Substitutions in a minibinder against the transcriptional regulator RutR

The target is the HTH-type transcriptional regulator RutR from Candidatus Izimaplasma.

Target sequence: MDENKRKHILFTAMKLFNEFGFHATPTSKIAKKAKVSVGTLFNYFPTKEDLIHAIYGDIKYHSKSVFINQIRDCQTSHDTMRNMWAAVITWGIENPEEFNYMELFLHSPFKKMYLDEKKMETFTKFRISILQSISPKTICVQYPEYSTVFIDNALHATINFLLENEINDKGHFINSSFELLWNGFSQK

Starting binder sequence: MSKEVIKAKAFGFQIGFPDEPLPDEIIELMEQAIKVIDNDGDKEELKRLLDEIIKKWLETPPQ

Predicted structure:
């Protein structure tokens, strides 16, 4: 299969799904906009769900590089964590179509079909456990899962705020949002 | 030193690895890491497990 054609289909579909939503975007509309036959589209993506999942998977795969060297090679904690936070937010504000698609997907029924629910429970426990290992007196002793939910939502809220508002010193704002978050987690 | 590195890696896993399909091998490594943490185990073993999870994740193709 032609990788350039595959990427063109994915990008075209992502834009249409962002504009019209998943239900209101039939695959025939995607084929027309991408200038491929419906048969060609199905050769690449046998179902609409396959296409929806492939867009998300492609975004996640290509965004790995934003974090991976910082996570793998890190030697200090505070400045490294602040840089990781800034890198995620910078990626989101520089890639608004991809970020918007991720939000659309994660709030849709297609997320559940894409992810093995049992594996997702393990991943969630893992994230909670490693956060607790570095800040055992985190903000919700009764509901330790709240920390992961709060961090995820703080990240998304910061990106959305920067996309919707003109901020003079984005770097300072981003760094301040990290300090706001982490001061709560680093305290006893 | 290991504690500060683990803190940075833990934060990276929180913000950099959102919902995606994970191979059984990575899930098993995550289960091992949870057990090390729950048993107040060796920080160097935890760091090794986190490093291996990162390596395997890098090697995971998109789907």
């Amino acid at each position: 299969m032609d990788e350039n054609k595959r990427k063109h289909i994915l990008f075209t579909a992502m834009k249409l799904f962002n504009e019209f939503g998943f239900h209101a975007t039939p695959t025939s509309k995607i084929a027309k906009k991408a200038k491929v036959s419906v048969g060609t589209l199905f050769n690449y993506f046998p179902t609409k769900e396959d296409l929806i999942h492939a867009i998300y998977g492609d975004i996640k795969y290509h965004s790995k590089s934003v974090f991976i060297n910082q996570i793998r090679d890190c030697q200090t904690s505070h400045d490294t964590m602040r840089n990781m936070w800034a890198a995620v937010i910078t990626w989101g504000i520089e890639n608004p179509e991809e970020f918007n698609y991720m939000e659309l997907f994660l709030h849709s029924p297609f997320k559940k079909m894409y992810l093995d629910e049992k594996k997702m429970e393990t991943f969630t426990k893992f994230r909670i456990s490693i956060l607790q290992s570095i800040s055992p007196k985190t903000i919700c002793v009764q509901y330790p899962e709240y920390s992961t939910v709060f961090i995820d939502n703080a990240l998304h809220a910061t990106i959305n705020f920067l996309l919707e508002n003109e901020i003079n010193d984005k770097g300072h704002f981003i760094n301040s949002s990290f300090e706001l978050l982490w001061n709560g987690f680093s305290q006893k | 030193m290991s504690k500060e590195v683990i803190k940075a890696k833990a934060f990276g896993f929180q913000i950099g690895f959102p919902d995606e399909p994970l191979p059984d091998e990575i899930i098993e490594l995550m289960e091992q890491a949870i057990k090390v943490i729950d048993n107040d185990g060796d920080k160097e073993e935890l760091k090794r497990l986190l490093d291996e999870i990162i390596k395997k994740w890098l090697e995971t193709p998109p789907q």

All structures and effects are computed predictions, with no lab measurement behind them.

The first mutant is Glu4Ile/Ala8Pro/Glu31Arg. Binder Glu4 hydrogen-bonds to target Ser77, Ala8 rests on target Cys74 and Thr80, and Glu31 meets target Thr122. In the modelled complex, the mutant binds far less favorably than the starting design. The binder shifts, and Pro8 only grazes target Thr124. Proline may distort helix 1, although its effect is not isolated.

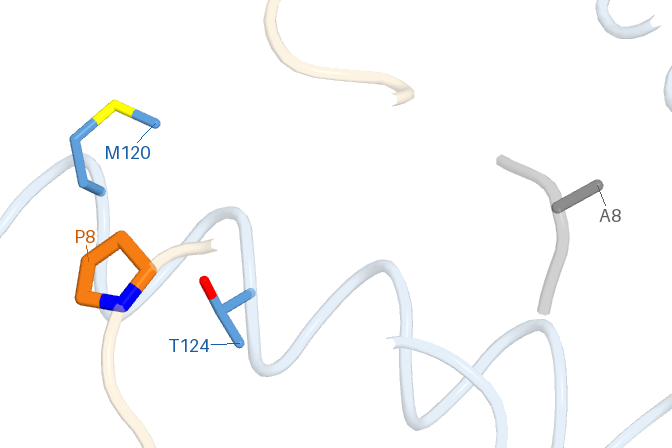
Ala8Pro near target Met120 and Thr124, with the old side chain gray, the new orange and target residues blue. In every panel, a dashed line is a polar contact in that particular model; only those that persist from model to model count as bonds in the text.

Lys7Val/Phe11Leu/Ile37Tyr alters Lys7, beside target Ser77 and Ile134, Phe11, among target Met81, Trp85, Phe178 and Leu181, and Ile37, on target Ser129 and Ile130. It is predicted to perform worse than the starting design. Tyr37 keeps both partners, but Val7 makes only glancing contacts and Leu11 misses the target's aromatic residues, suggesting that the shorter side chains fill the site poorly.

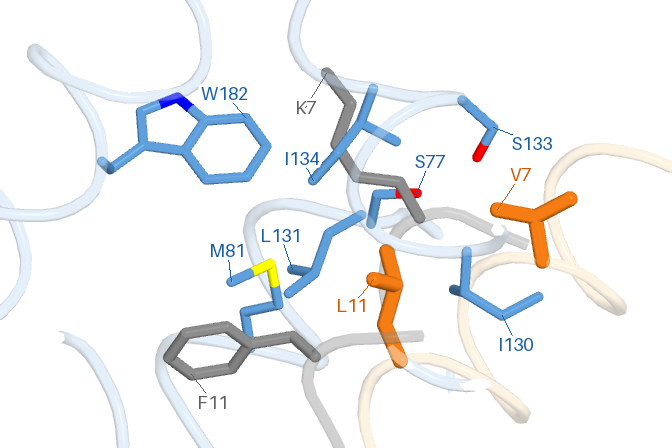
Phe11Leu and Lys7Val with target Ser77, Met81, Ile130 and Ile134.

In Lys7Gln/Phe13Asp/Ile53Met, the same lysine changes along with two residues lying against target Phe126. This is probably a far worse binder, by prediction. Gln7 hydrogen-bonds to target Ser133 and Met53 keeps its contact, but Asp13 has no stable partner. A carboxylate likely suits this hydrophobic patch poorly.

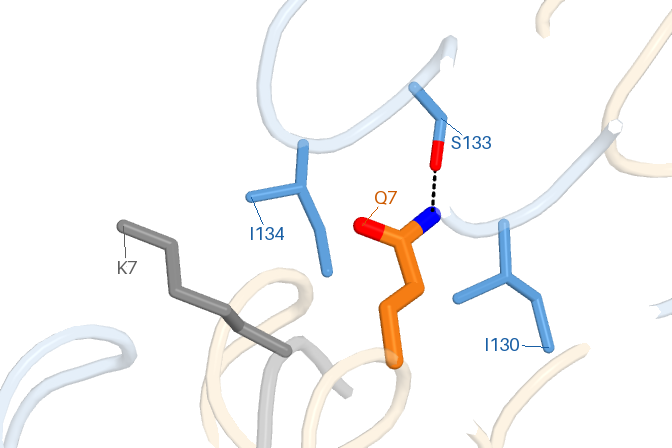
Lys7Gln with target Ile130, Ser133 and Ile134.

Ile15Val/Leu50Gln/Thr60Val changes Ile15, on target Met84 and Val88, Leu50, on target Phe126, and Thr60, whose backbone hydrogen-bonds to target Lys64. The computed binding verdict is strongly unfavorable. The binder cannot be placed reliably, so contacts offer no explanation.

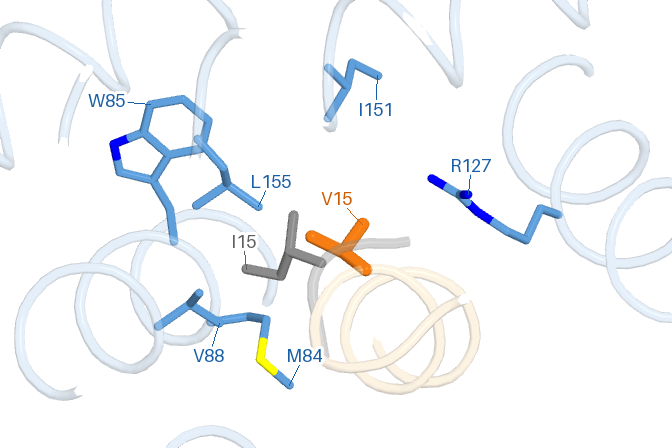
Ile15Val with target Met84, Trp85 and Val88.

Glu31Val/Ile53Leu/Trp57Glu replaces residues touching target Thr122, Phe126 and Lys64, respectively. Predicted target engagement is greatly reduced, and the starting design remains the best so far. Leu53 keeps its contact, Val31 nearly loses its own, and Glu57 adds a salt bridge to target Lys64. That charge pair may be a poor exchange for tryptophan's broad ring.

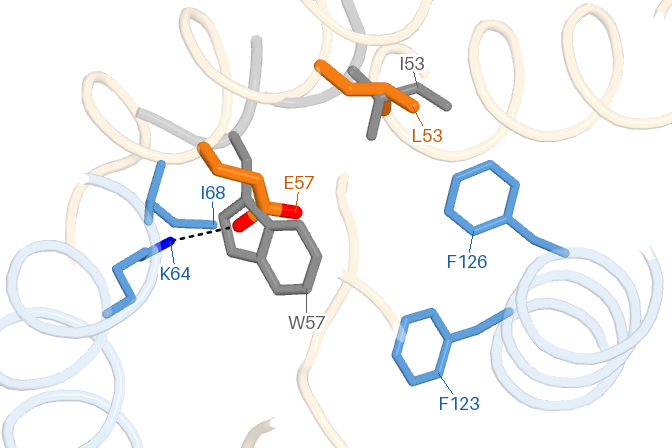
Trp57Glu and Ile53Leu with target Lys64 and Phe126.

Asp19Pro changes a residue in the loop after helix 1 that touches target Leu106 and forms a salt bridge with target Lys111. With this substitution, the binder is expected to bind more strongly, and it becomes the best design so far. Pro19 gives up the salt bridge, keeps a backbone hydrogen bond to target Tyr56, and lies against target Leu106 and Met120. Its ring plausibly suits these nonpolar neighbors while stiffening the loop.

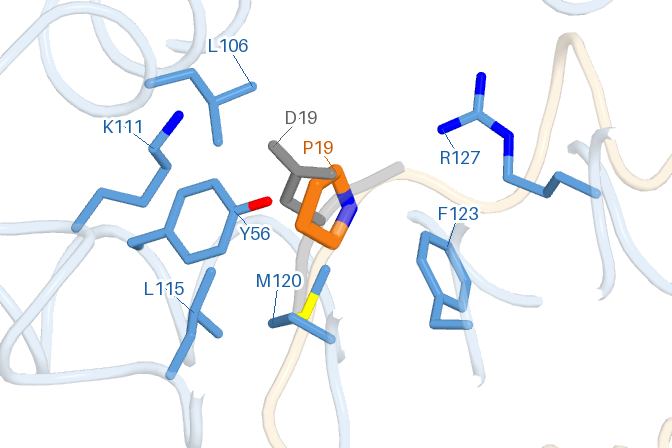
Asp19Pro with target Tyr56, Leu106, Lys111 and Met120.

Built on the Pro19 design, Val5His/Glu20Trp/Leu58Gln replaces Val5, beside target Gln75, Glu20, salt-bridged to target Lys60, and Leu58, on target Ile68. In the modelled complex, it binds less favorably than the best design so far. Trp20 spreads across target Tyr56, Lys60, Tyr114 and Leu115, but the added packing may not repay the lost charge pair.

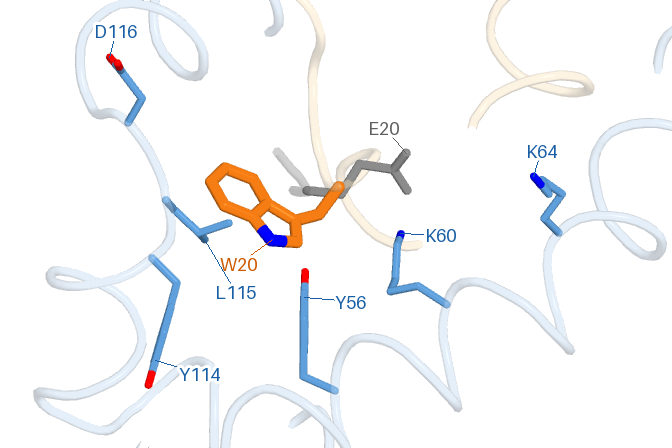
Glu20Trp with target Tyr56, Lys60, Tyr114 and Leu115.

Ile15Val, now alone, shortens a helix 1 side chain touching target Met84, Trp85, Val88 and Leu155. It is predicted to perform on par with the best design so far and is not carried forward. Val15 still reaches target Trp85 and Val88, which apparently suffices. The earlier loss with Ile15Val/Leu50Gln/Thr60Val therefore probably owes more to the other two substitutions.

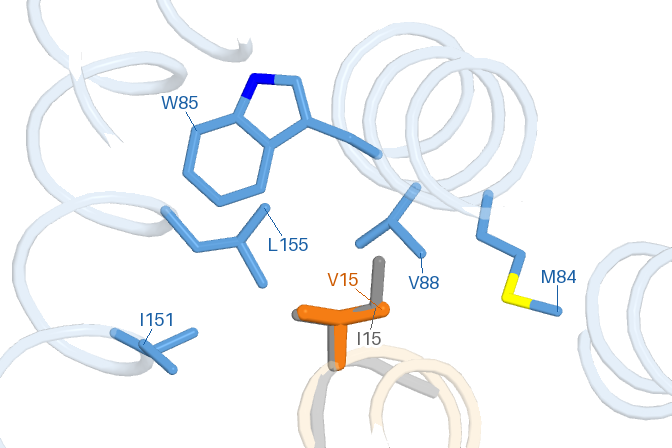
Ile15Val with target Met84, Trp85, Val88 and Leu155.

Pro18Met replaces a loop residue that contacts target Lys60 and Met102. The prediction marks it as probably a worse binder. Met18 retains both partners and the backbone hydrogen bond to target Lys60, so its own contacts do not explain the result. Proline's restraint on the loop may be what matters.

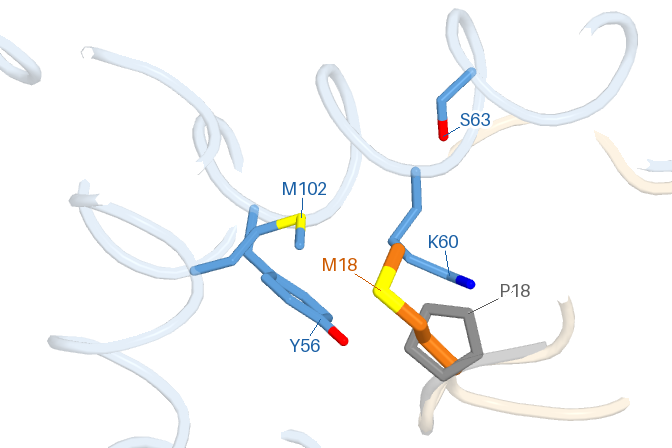
Pro18Met with target Lys60 and Met102.

Ala10Val/Phe13Trp/Met30Phe enlarges Ala10, on target Ile130 and Ile134, Phe13, on target Phe126 and Ile130, and Met30, on target Phe123 and Phe126. The computed verdict on binding is strongly unfavorable. Val10 and Phe30 stay on this hydrophobic face, whereas Trp13 leaves it for target Ile68, perhaps because the larger ring does not fit.

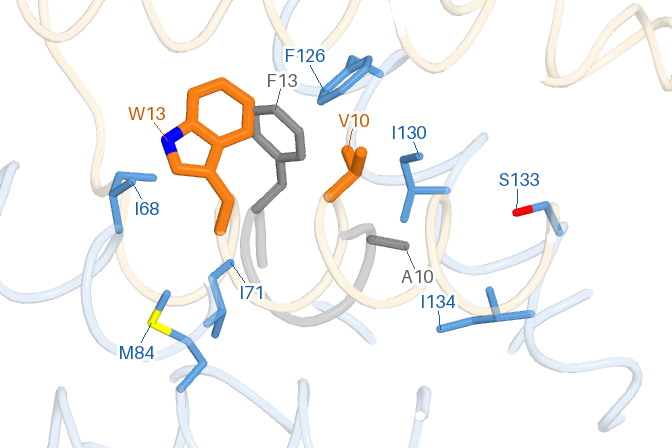
Phe13Trp and Ala10Val with target Ile68, Phe126 and Ile130.

Val5Leu/Pro18Tyr/Pro61Met changes Val5, next to target Gln75, Pro18, on target Lys60 and Met102, and Pro61, which brushes target Tyr61. Modelled engagement is reduced relative to the best design so far. Tyr18 adds hydrogen bonds to target Glu103 and His156, yet the outcome resembles that of Pro18Met, consistent with a loop that prefers proline here.

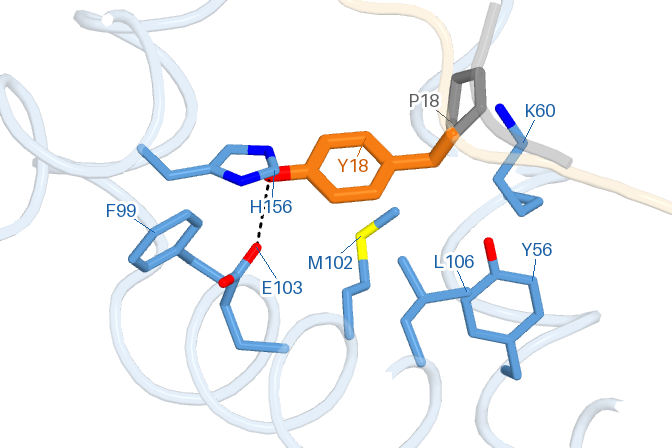
Pro18Tyr with target Lys60, Met102, Glu103 and His156.

Leu50Lys puts a charge on helix 3 where leucine meets target Phe126. So changed, the binder is expected to bind far less strongly. Lys50 still touches that ring, but the binder moves and its Lys7 loses contact with target Met81, Ile134 and Trp182. Together with the Leu50Gln-containing mutant, this suggests that position 50 needs a nonpolar side chain.

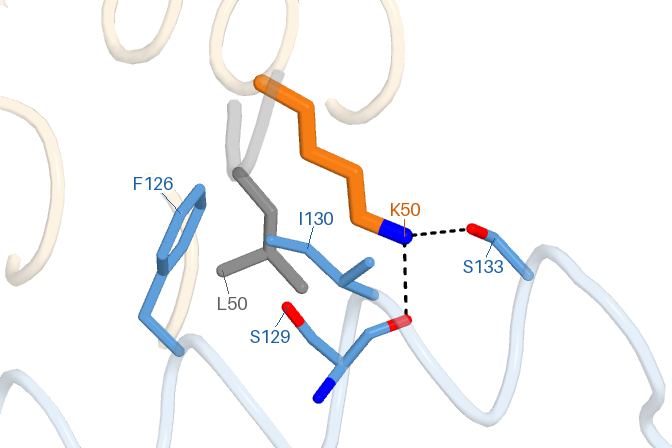
Leu50Lys with target Phe126 and Ile130.

Gly16Ala/Phe17Ser/Pro19Asp spans the end of helix 1 and the following loop. Gly16 grazes target Phe67, Phe17 lies on target Phe123, and Pro19 contacts target Leu106 and Met120. In the modelled complex, this mutant binds more favorably and becomes the best design so far. Ala16 settles against target Phe67, Ser17 makes little contact, and Asp19 recovers its salt bridge to target Lys111, though near the like charge of target Asp152. Since proline was favored over aspartate when tested alone, the gain probably comes from position 16 or 17. Alanine could both fill space and steady the helix.

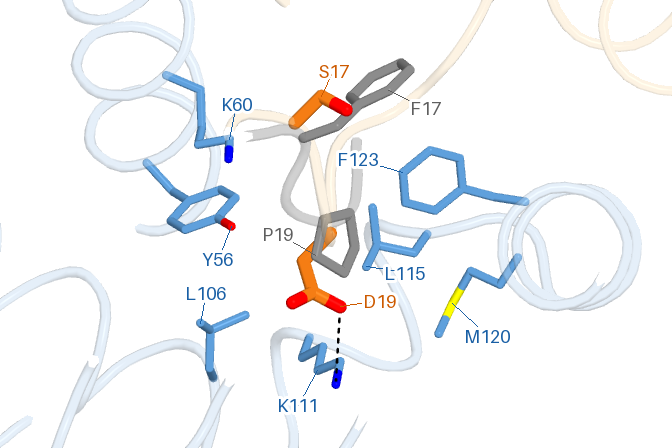
Pro19Asp and Phe17Ser with target Lys60, Leu106, Lys111 and Phe123.

On this new background, Glu4His/Ile27Gln/Pro62Ser changes Glu4, just reaching target Ser77, Ile27, against target Lys119 and Thr122, and Pro62, on target Tyr61. It is predicted to perform far worse than the best design so far. No dependable arrangement of the complex emerges, leaving the cause unresolved.

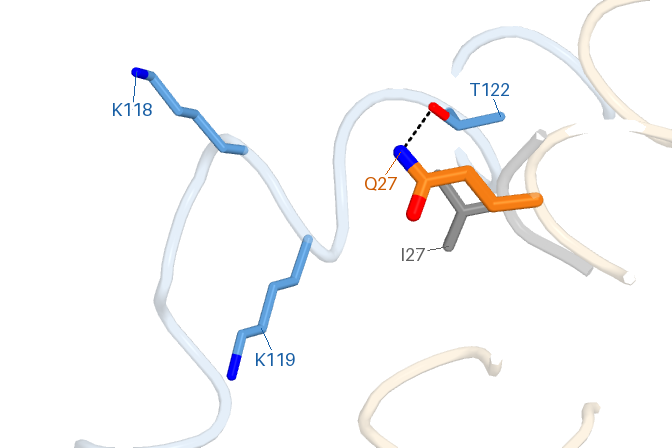
Ile27Gln with target Lys118, Lys119 and Thr122.

Ala10Leu/Gln14Ser/Asp38Glu replaces Ala10, on target Ile130, and Gln14 and Asp38, which hydrogen-bond to target Arg127 and Ser129, respectively. The prediction marks it as probably a better binder, and it becomes the best design so far. Both hydrogen bonds persist, Leu10 now also reaches target Phe126, and Ser14 sits against target Phe123 and Phe126. A larger side chain one helical turn from a smaller one may match this surface more closely, though no substitution can be credited alone.

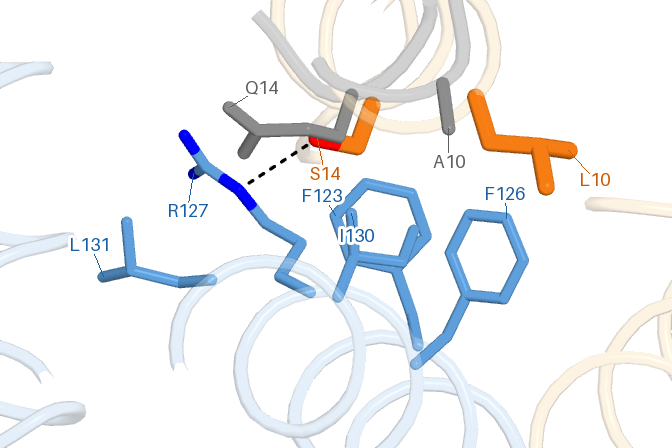
Gln14Ser and Ala10Leu with target Phe123, Phe126, Arg127 and Ile130.

Lys9Glu/Phe13Leu/Asp19Glu alters Lys9, hydrogen-bonded to the backbone of target Arg72 and Cys74, Phe13, on target Phe126, and Asp19, paired with target Lys111. The computed binding verdict is unfavorable. Glu19 keeps the pairing, Glu9 trades the backbone bonds for a salt bridge to target Arg72, and Leu13 leaves target Phe126. Either lost interaction could account for the decline.

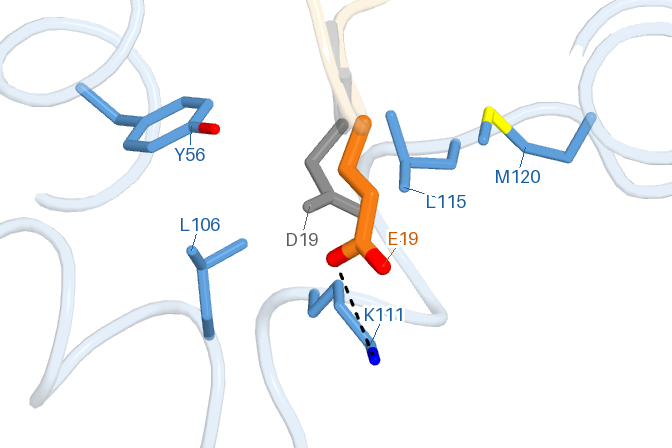
Asp19Glu with target Tyr56, Leu106, Lys111 and Met120.

The best design overall is Ala10Leu/Gln14Ser/Gly16Ala/Phe17Ser/Asp38Glu, with position 19 back at its original aspartate. It has a confidently modelled interface and is predicted to bind far better than the starting design.

Final binder sequence: MSKEVIKAKLFGFSIASPDEPLPDEIIELMEQAIKVIENDGDKEELKRLLDEIIKKWLETPPQ

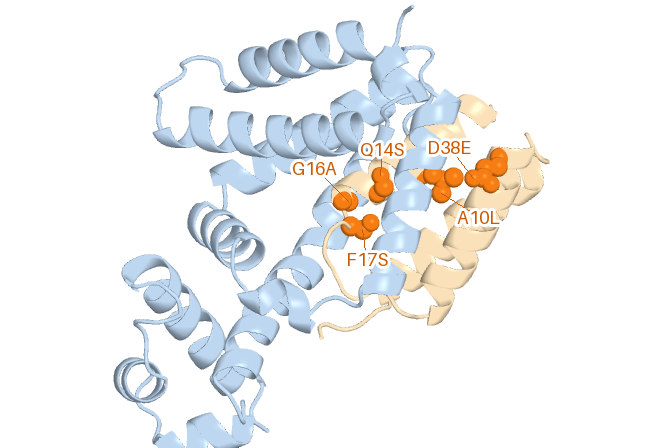
The final complex, with the target pale blue, the binder pale orange and side chains that differ from the start as orange spheres.

The predictions favor a binder that covers target Phe123, Phe126 and Ile130 with nonpolar side chains, supplied here by Leu10, Phe13, Leu22, Met30, Ile34 and Ile37. Along helix 1, they favor Phe11 near target Met81, a small hydrogen-bonding Ser14 at target Arg127, isoleucine or valine at 15, and Ala16 against target Phe67. The binder's loop does best with Pro18 and needs no aromatic ring at 17. Position 19 accepts proline or aspartate, both preserving the backbone bond to target Tyr56, with proline ahead in the only direct comparison. Around this core, binder Lys9 and Glu38 provide hydrogen bonds, while Asp19, Glu20 and Asp24 pair with target lysines.

The predictions most directly disfavor lysine at binder position 50 and methionine at 18. With less certainty, because the substitutions come in groups, they also disfavor proline within helix 1 and replacement of Phe11, Phe13 or Trp57. A new salt bridge or hydrogen bond does not by itself signal better predicted binding, particularly when it costs a well-fitted ring.